A tyrosine on a loop just past a short strand marks the binding site on human PHLDB1 (Pleckstrin homology-like domain family B member 1). Nearby, a helix offers both nonpolar and charged side chains. The binder is a nanobody that meets this surface with its three variable loops, CDR1 to CDR3.

Target sequence: SKVCRGYLVKMGGKIKSWKKRWFVFDRLKRTLSYYVDKHETKLKGVIYFQAIEEVYYDHLRSAAKKRFFRFTMVTESPNPALTFCVKTHDRLYYMVAPSAEAMRIWMDVIVTGAE

Starting nanobody: EVQLVESGGGLVQPGGSLRLSCAASGFDFDLYWMSWVRQAPGKGLEWIGRIHMSGSTNYNPSLKSLVTISRDNSKNTLYLQMNSLRAEDTATYYCATDAKMIRNPKTGETTWYMDVWGQGTTVTVSS

Folding the sequences together gives this model.
Amino acid sequence: SKVCRGYLVKMGGKIKSWKKRWFVFDRLKRTLSYYVDKHETKLKGVIYFQAIEEVYYDHLRSAAKKRFFRFTMVTESPNPALTFCVKTHDRLYYMVAPSAEAMRIWMDVIVTGAE
Amino acid sequence: EVQLVESGGGLVQPGGSLRLSCAASGFDFDLYWMSWVRQAPGKGLEWIGRIHMSGSTNYNPSLKSLVTISRDNSKNTLYLQMNSLRAEDTATYYCATDAKMIRNPKTGETTWYMDVWGQGTTVTVSS
């Protein structure tokens, strides 16, 4: 398991909406990259393993201020129980796994990559 | 409604073995990283080890030879097997969910935030 590939739904960077992205975890390159689709021709972003500072479950966050800012709309995850977060020094990524099995795989490989 | 309940503690002689159980309810157990932690009387918390959702484990290096962590997702139960027990292993043993991994980018050291804890089960190692 040096490479893990699959679709995750993630919150977008500029436009805050949930977007389906093809993620590629590569232990040799030490990257978690994501593309528009499985053809891997249009790279949308790269998360370097050394930049990962936190990995956690979204539904366990203390989220009162995040969810209910008086002047800010926050788009809720389509499935909070299957949403996990990866924080780097400059961004918080929200990812929704398509299943419990996928969530187990993705969280475990990302954490082991970042450790 | 989220609960972790430890059991199996008690009095054991030096050199003995003990298996602790942690029964989980109120959440989807197989989606969670889980840890065992102990606290000897008058001492701070000492992390024992973690088991990932897939079943892989990480242990405190000082305890690795003495302990084995396992899980049975069909029974929503986490286990801690302890062997060759010593008086210094006397402690209250807790299971906990690991909610967050935090990595120090300068040193590479990781720490974990544990959000849901059980009440603990007491192990006394004494002749």

All structures and outcomes here are computed, and none is measured. Numbering runs sequentially along each chain, not by an antibody scheme.

At the start, binder L31, Y32, W33 and A99 gather around that tyrosine, target Y57. CDR2 meets the helix at target R104 and D108, while CDR3 pairs backbones with the strand at target E53 and V55. Each mutant is made from the current lead, the best design so far, and compared with it.

## Mutant 1: M101Y

Would you expect M101Y to help this binder engage the target?

Prediction: No, engagement seems unaffected.

Binder M101 rests against target V55 and shares a backbone hydrogen bond with it. Tyrosine keeps both contacts, reaches target V111, A114 and E115, and hydrogen-bonds to the A114 backbone. However, binder W33 and S54 each lose a hydrogen bond, which may offset the gains. The starting design remains the current lead.

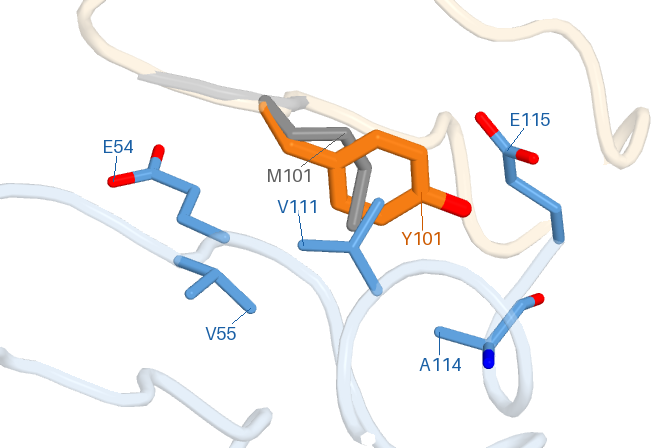
M101Y, with the old side chain in gray, the new one in orange, and target E54, V55, V111, A114 and E115 in blue. Each close-up shows one of several predicted models, with close polar atoms joined by dashes; the text follows the consensus of the predictions, so the two can differ.

## Mutant 2: P105R

Does P105R make the binder–target association less stable?

Prediction: No, stability is about the same.

Binder P105 in CDR3 only grazes target E53, whereas arginine lies against it and forms a salt bridge. Binder R103 meanwhile stops packing there, so one contact may simply replace another. The change is not kept.

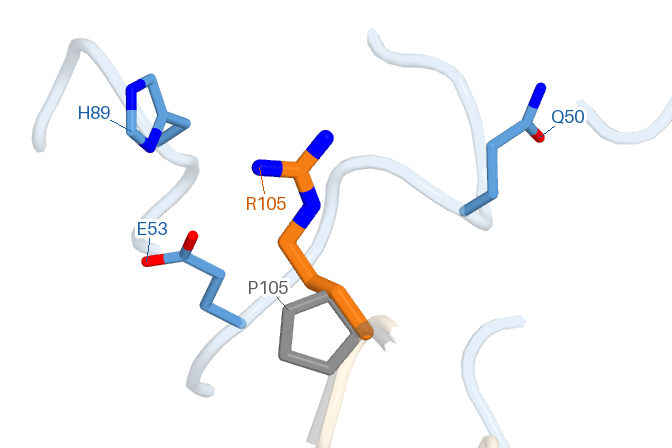
P105R beside target Q50, E53 and H89.

## Mutant 3: M101F

After M101F, does the binder bind the target more or less avidly?

Prediction: More avidly, it seems.

Phenylalanine preserves methionine's contacts with target V55 and extends to V111, A114 and E115. Its ring probably fills the space between strand and helix. Tyrosine reaches the same residues without a net benefit, suggesting that its hydroxyl carries a cost here. This mutant becomes the current lead.

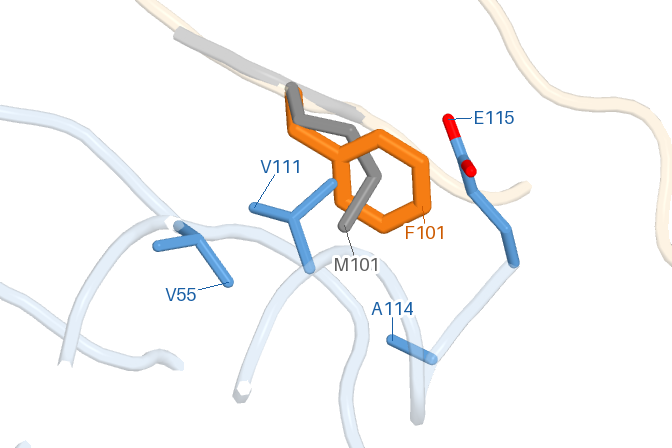
M101F among target V55, V111, A114 and E115.

## Mutant 4: R103K

Would you expect R103K to help the binder engage the target?

Prediction: No, it should greatly hinder engagement.

Binder R103 in CDR3 lies against target Q50, hydrogen-bonds to its backbone, and pairs backbones with target E53. With lysine, the binder cannot be placed reliably. Since the positive charge is retained, arginine's reach and multiple hydrogen-bond donors may be what matters. R103 stays.

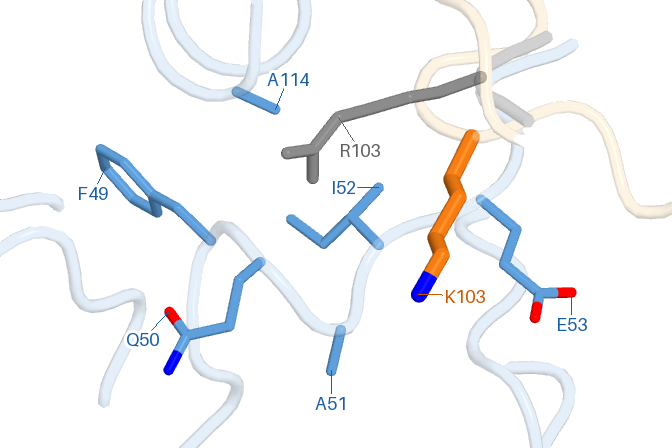
R103K near target F49, Q50, I52, E53 and A114.

## Mutant 5: A99L and D115E

Do A99L and D115E together make the association less stable?

Prediction: No, stability is about the same.

In CDR3, leucine trades alanine's backbone hydrogen bond with target Y57 for packing against that residue. Binder D115 has no lasting contact, and its replacement only brushes target L60, R61 and K66. Added packing, including binder V2 and F27 on target L60, may balance the lost bond. Neither change is kept.

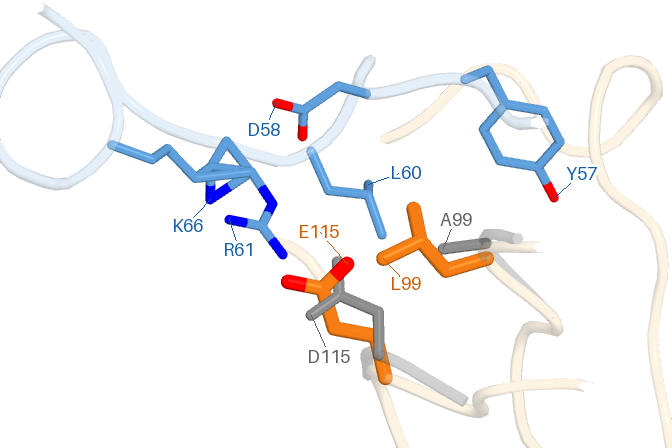
A99L and D115E with target Y57, D58, L60, R61 and K66.

## Mutant 6: W112Y

After W112Y, does the binder bind more or less avidly?

Prediction: Far less avidly, it seems.

Binder W112 in CDR3 sits against target V111. The tyrosine mutant has no dependable modelled position, so its contacts are unknown. A smaller, more polar ring may cover this nonpolar spot poorly. W112 stays.

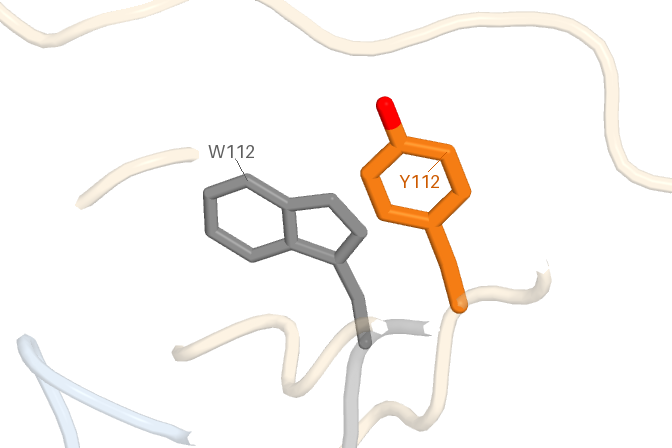
W112Y, with the old binder overlaid on the new pose.

## Mutant 7: N58Q, A99H and R103I

Would you expect N58Q, A99H and R103I together to help engagement?

Prediction: No, they should hinder it severely.

In the current lead, binder N58 in CDR2 skims target E115, A99 bonds to the backbone of target Y57, and R103 holds target Q50 and E53. The mutant's placement is uncertain. Losing arginine is a plausible cause, given R103K, but the three effects cannot be separated. None of the changes is kept.

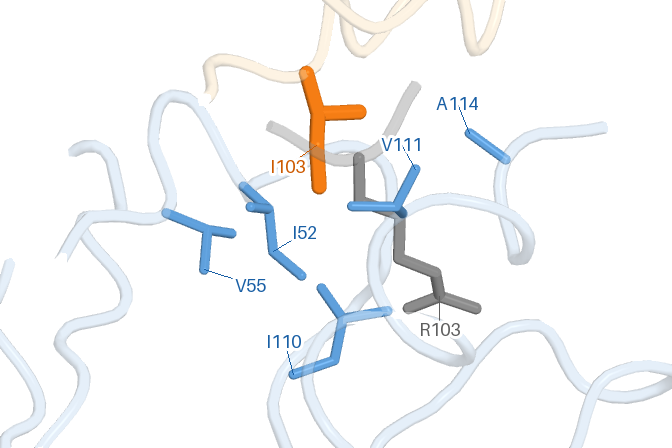
R103I near target I52, V55, I110, V111 and A114, with the old binder overlaid on the new pose.

## Mutant 8: F101L

Does F101L make the association less stable?

Prediction: Yes, it becomes much less stable.

Binder F101 spans from target V55 to V111, A114 and E115, while leucine yields no trustworthy complex. Being nonpolar is apparently not enough: short, branched leucine may lack the reach of methionine or an aromatic ring. F101 stays.

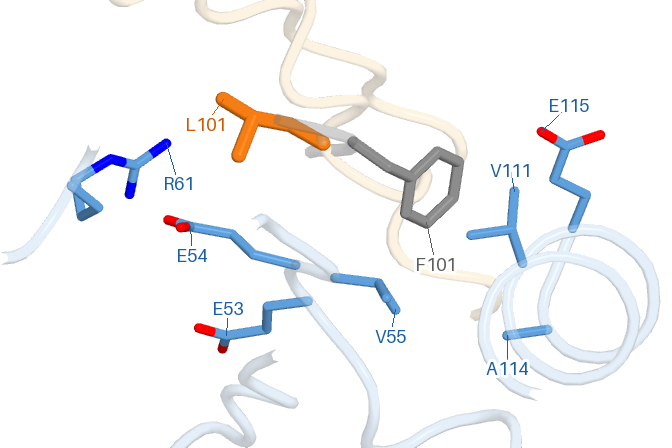
F101L with target V55, V111, A114 and E115.

## Mutant 9: M53T, S54L and A99R

After M53T, S54L and A99R, does the binder bind more or less avidly?

Prediction: More avidly, it seems.

In CDR2, threonine gives up methionine's packing against target M107 but adds hydrogen bonds to target D108 and the R104 backbone. Leucine exchanges serine's side-chain bond to target D108 for packing against R104 and I105. In CDR3, arginine loses alanine's backbone bond to target Y57 and makes only glancing contacts nearby.

Binder R50 also gains a salt bridge to target E115, and binder H52 and N58 gain hydrogen bonds to it. A closer fit of CDR2 along the helix could explain the gain, though no single change can be credited. All three enter the current lead.

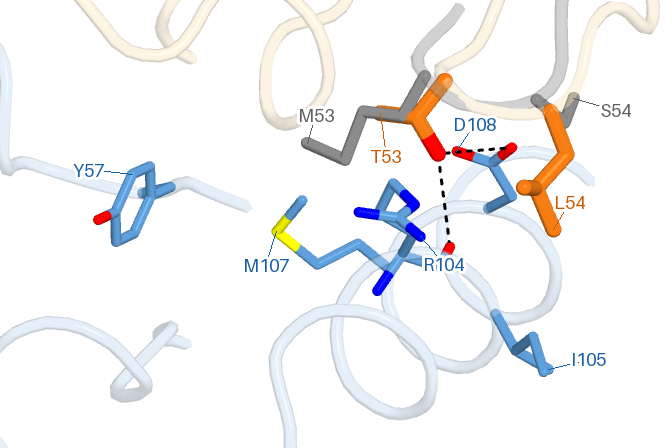
M53T and S54L with target Y57, R104, I105, M107 and D108.

## Mutant 10: K100H

Would you expect K100H to help the binder engage the target?

Prediction: No, it should strongly hinder engagement.

Binder K100 in CDR3 lies along target E54 and Y56, forming a salt bridge with E54. Histidine is shorter and mostly uncharged at neutral pH, so it probably cannot maintain that pairing. No reliable arrangement emerges for the mutant, and K100 stays.

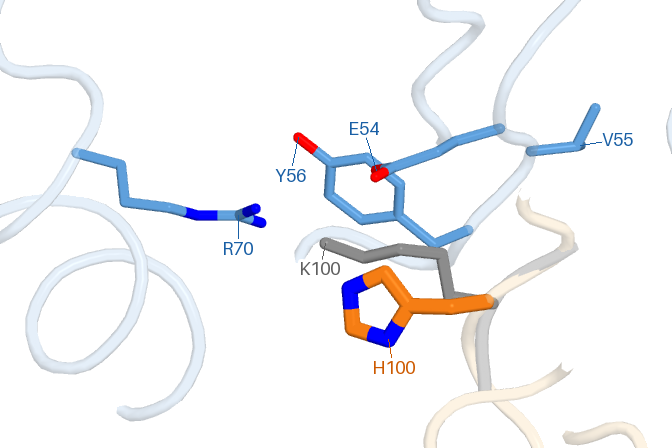
K100H beside target E54, V55, Y56 and R70.

## Mutant 11: H52S

Does H52S make the association less stable?

Prediction: Yes, it becomes far less stable.

Binder H52 in CDR2 rests on target D108 and T112 and hydrogen-bonds to target E115. Serine may be too small to span these residues, although the mutant complex is too uncertain to show this. The change is dropped.

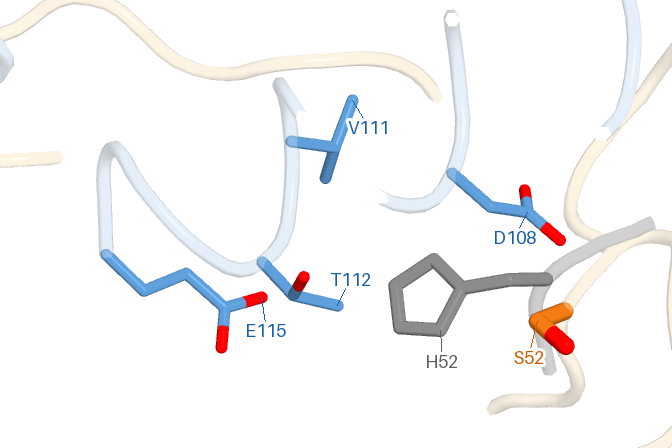
H52S facing target D108, V111, T112 and E115.

## Mutant 12: H52Y

After H52Y, does the binder bind more or less avidly?

Prediction: Much more avidly, it seems.

Tyrosine keeps histidine's contacts with target D108, T112 and E115 and adds packing against V111. The larger ring probably covers the helix more fully while still supplying a hydrogen bond. Elsewhere, binder L31 gains contacts with target H59 and A100, while the losses include the salt bridge from binder D30 to target R104. This mutant becomes the current lead.

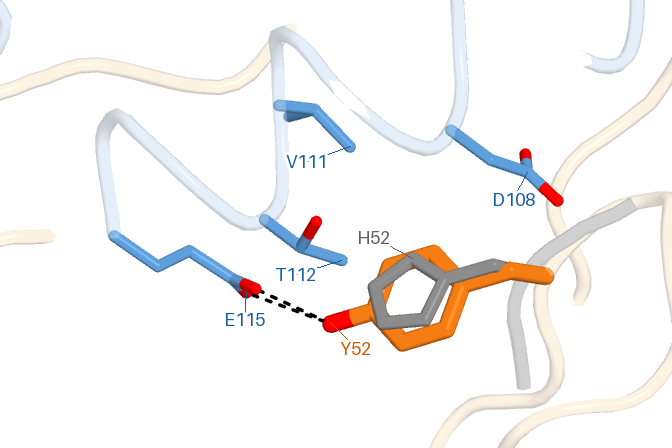
H52Y facing target D108, V111, T112 and E115.

## Mutant 13: L54Y

Would you expect L54Y to help engagement?

Prediction: No, engagement seems unaffected.

Like leucine, tyrosine lies against target R104 and I105 and bonds through its backbone to target D108. The extra bulk finds no new partner, which may be why it adds nothing. L54 stays.

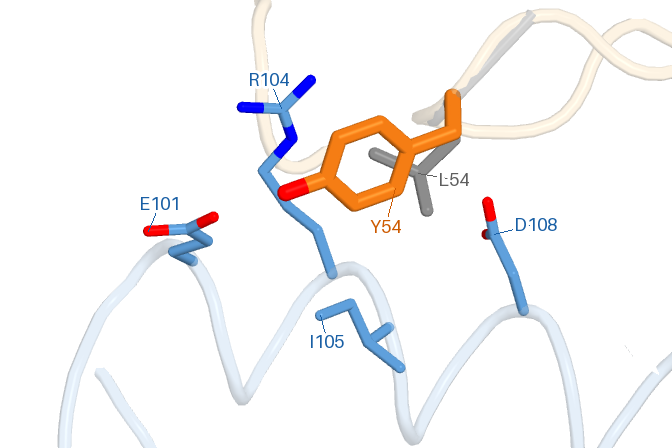
L54Y near target E101, R104, I105 and D108.

## Mutant 14: R103A and W112Y

Do R103A and W112Y make the association less stable?

Prediction: Yes, it becomes much less stable.

In the current lead, binder R103 hydrogen-bonds to the backbones of target F49, I52 and A114, which alanine's side chain cannot do. Binder W112 packs against target V111 and E115 and hydrogen-bonds to the latter. The mutant has no convincing placement. W112Y is harmful alone in an earlier lead, so alanine's share is unclear. Neither change is kept.

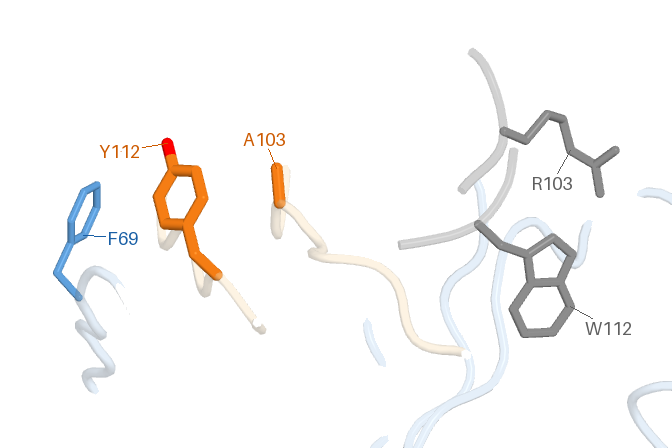
R103A and W112Y with target F69, with the old binder overlaid on the new pose.

## What this target wants

The best design overall is mutant 12, which carries H52Y, M53T, S54L, A99R and M101F. It is predicted to bind far better than the start, and its interface is modelled with confidence.

Final sequence: EVQLVESGGGLVQPGGSLRLSCAASGFDFDLYWMSWVRQAPGKGLEWIGRIYTLGSTNYNPSLKSLVTISRDNSKNTLYLQMNSLRAEDTATYYCATDRKFIRNPKTGETTWYMDVWGQGTTVTVSS

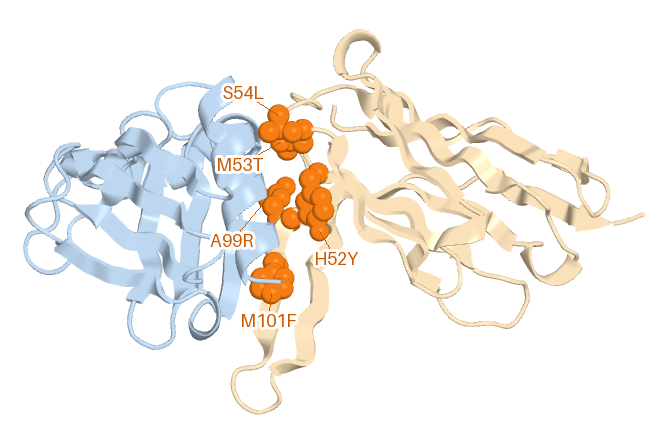
The final complex, with the target in pale blue, the binder in pale orange, and side chains that differ from the start as orange spheres.

The predictions favor aromatic side chains around target V111 and E115: tyrosine at binder position 52, phenylalanine at 101 and tryptophan at 112. Along the strand, they favor backbone pairing supported by binder K100, which meets target E54, and binder R103, which bonds to several target backbone groups. Binder Y32 and W33 hold target Y57 in both the starting and final designs, though neither is varied. Binder T53, L54 and R99 are favored as a set, with tyrosine also tolerated at 54.

The predictions argue against serine at binder position 52, leucine at 101, and even the seemingly mild K100H, R103K and W112Y. An extra salt bridge from position 105 brings no expected gain. At the central positions, side-chain shape and reach appear to matter as much as chemical class.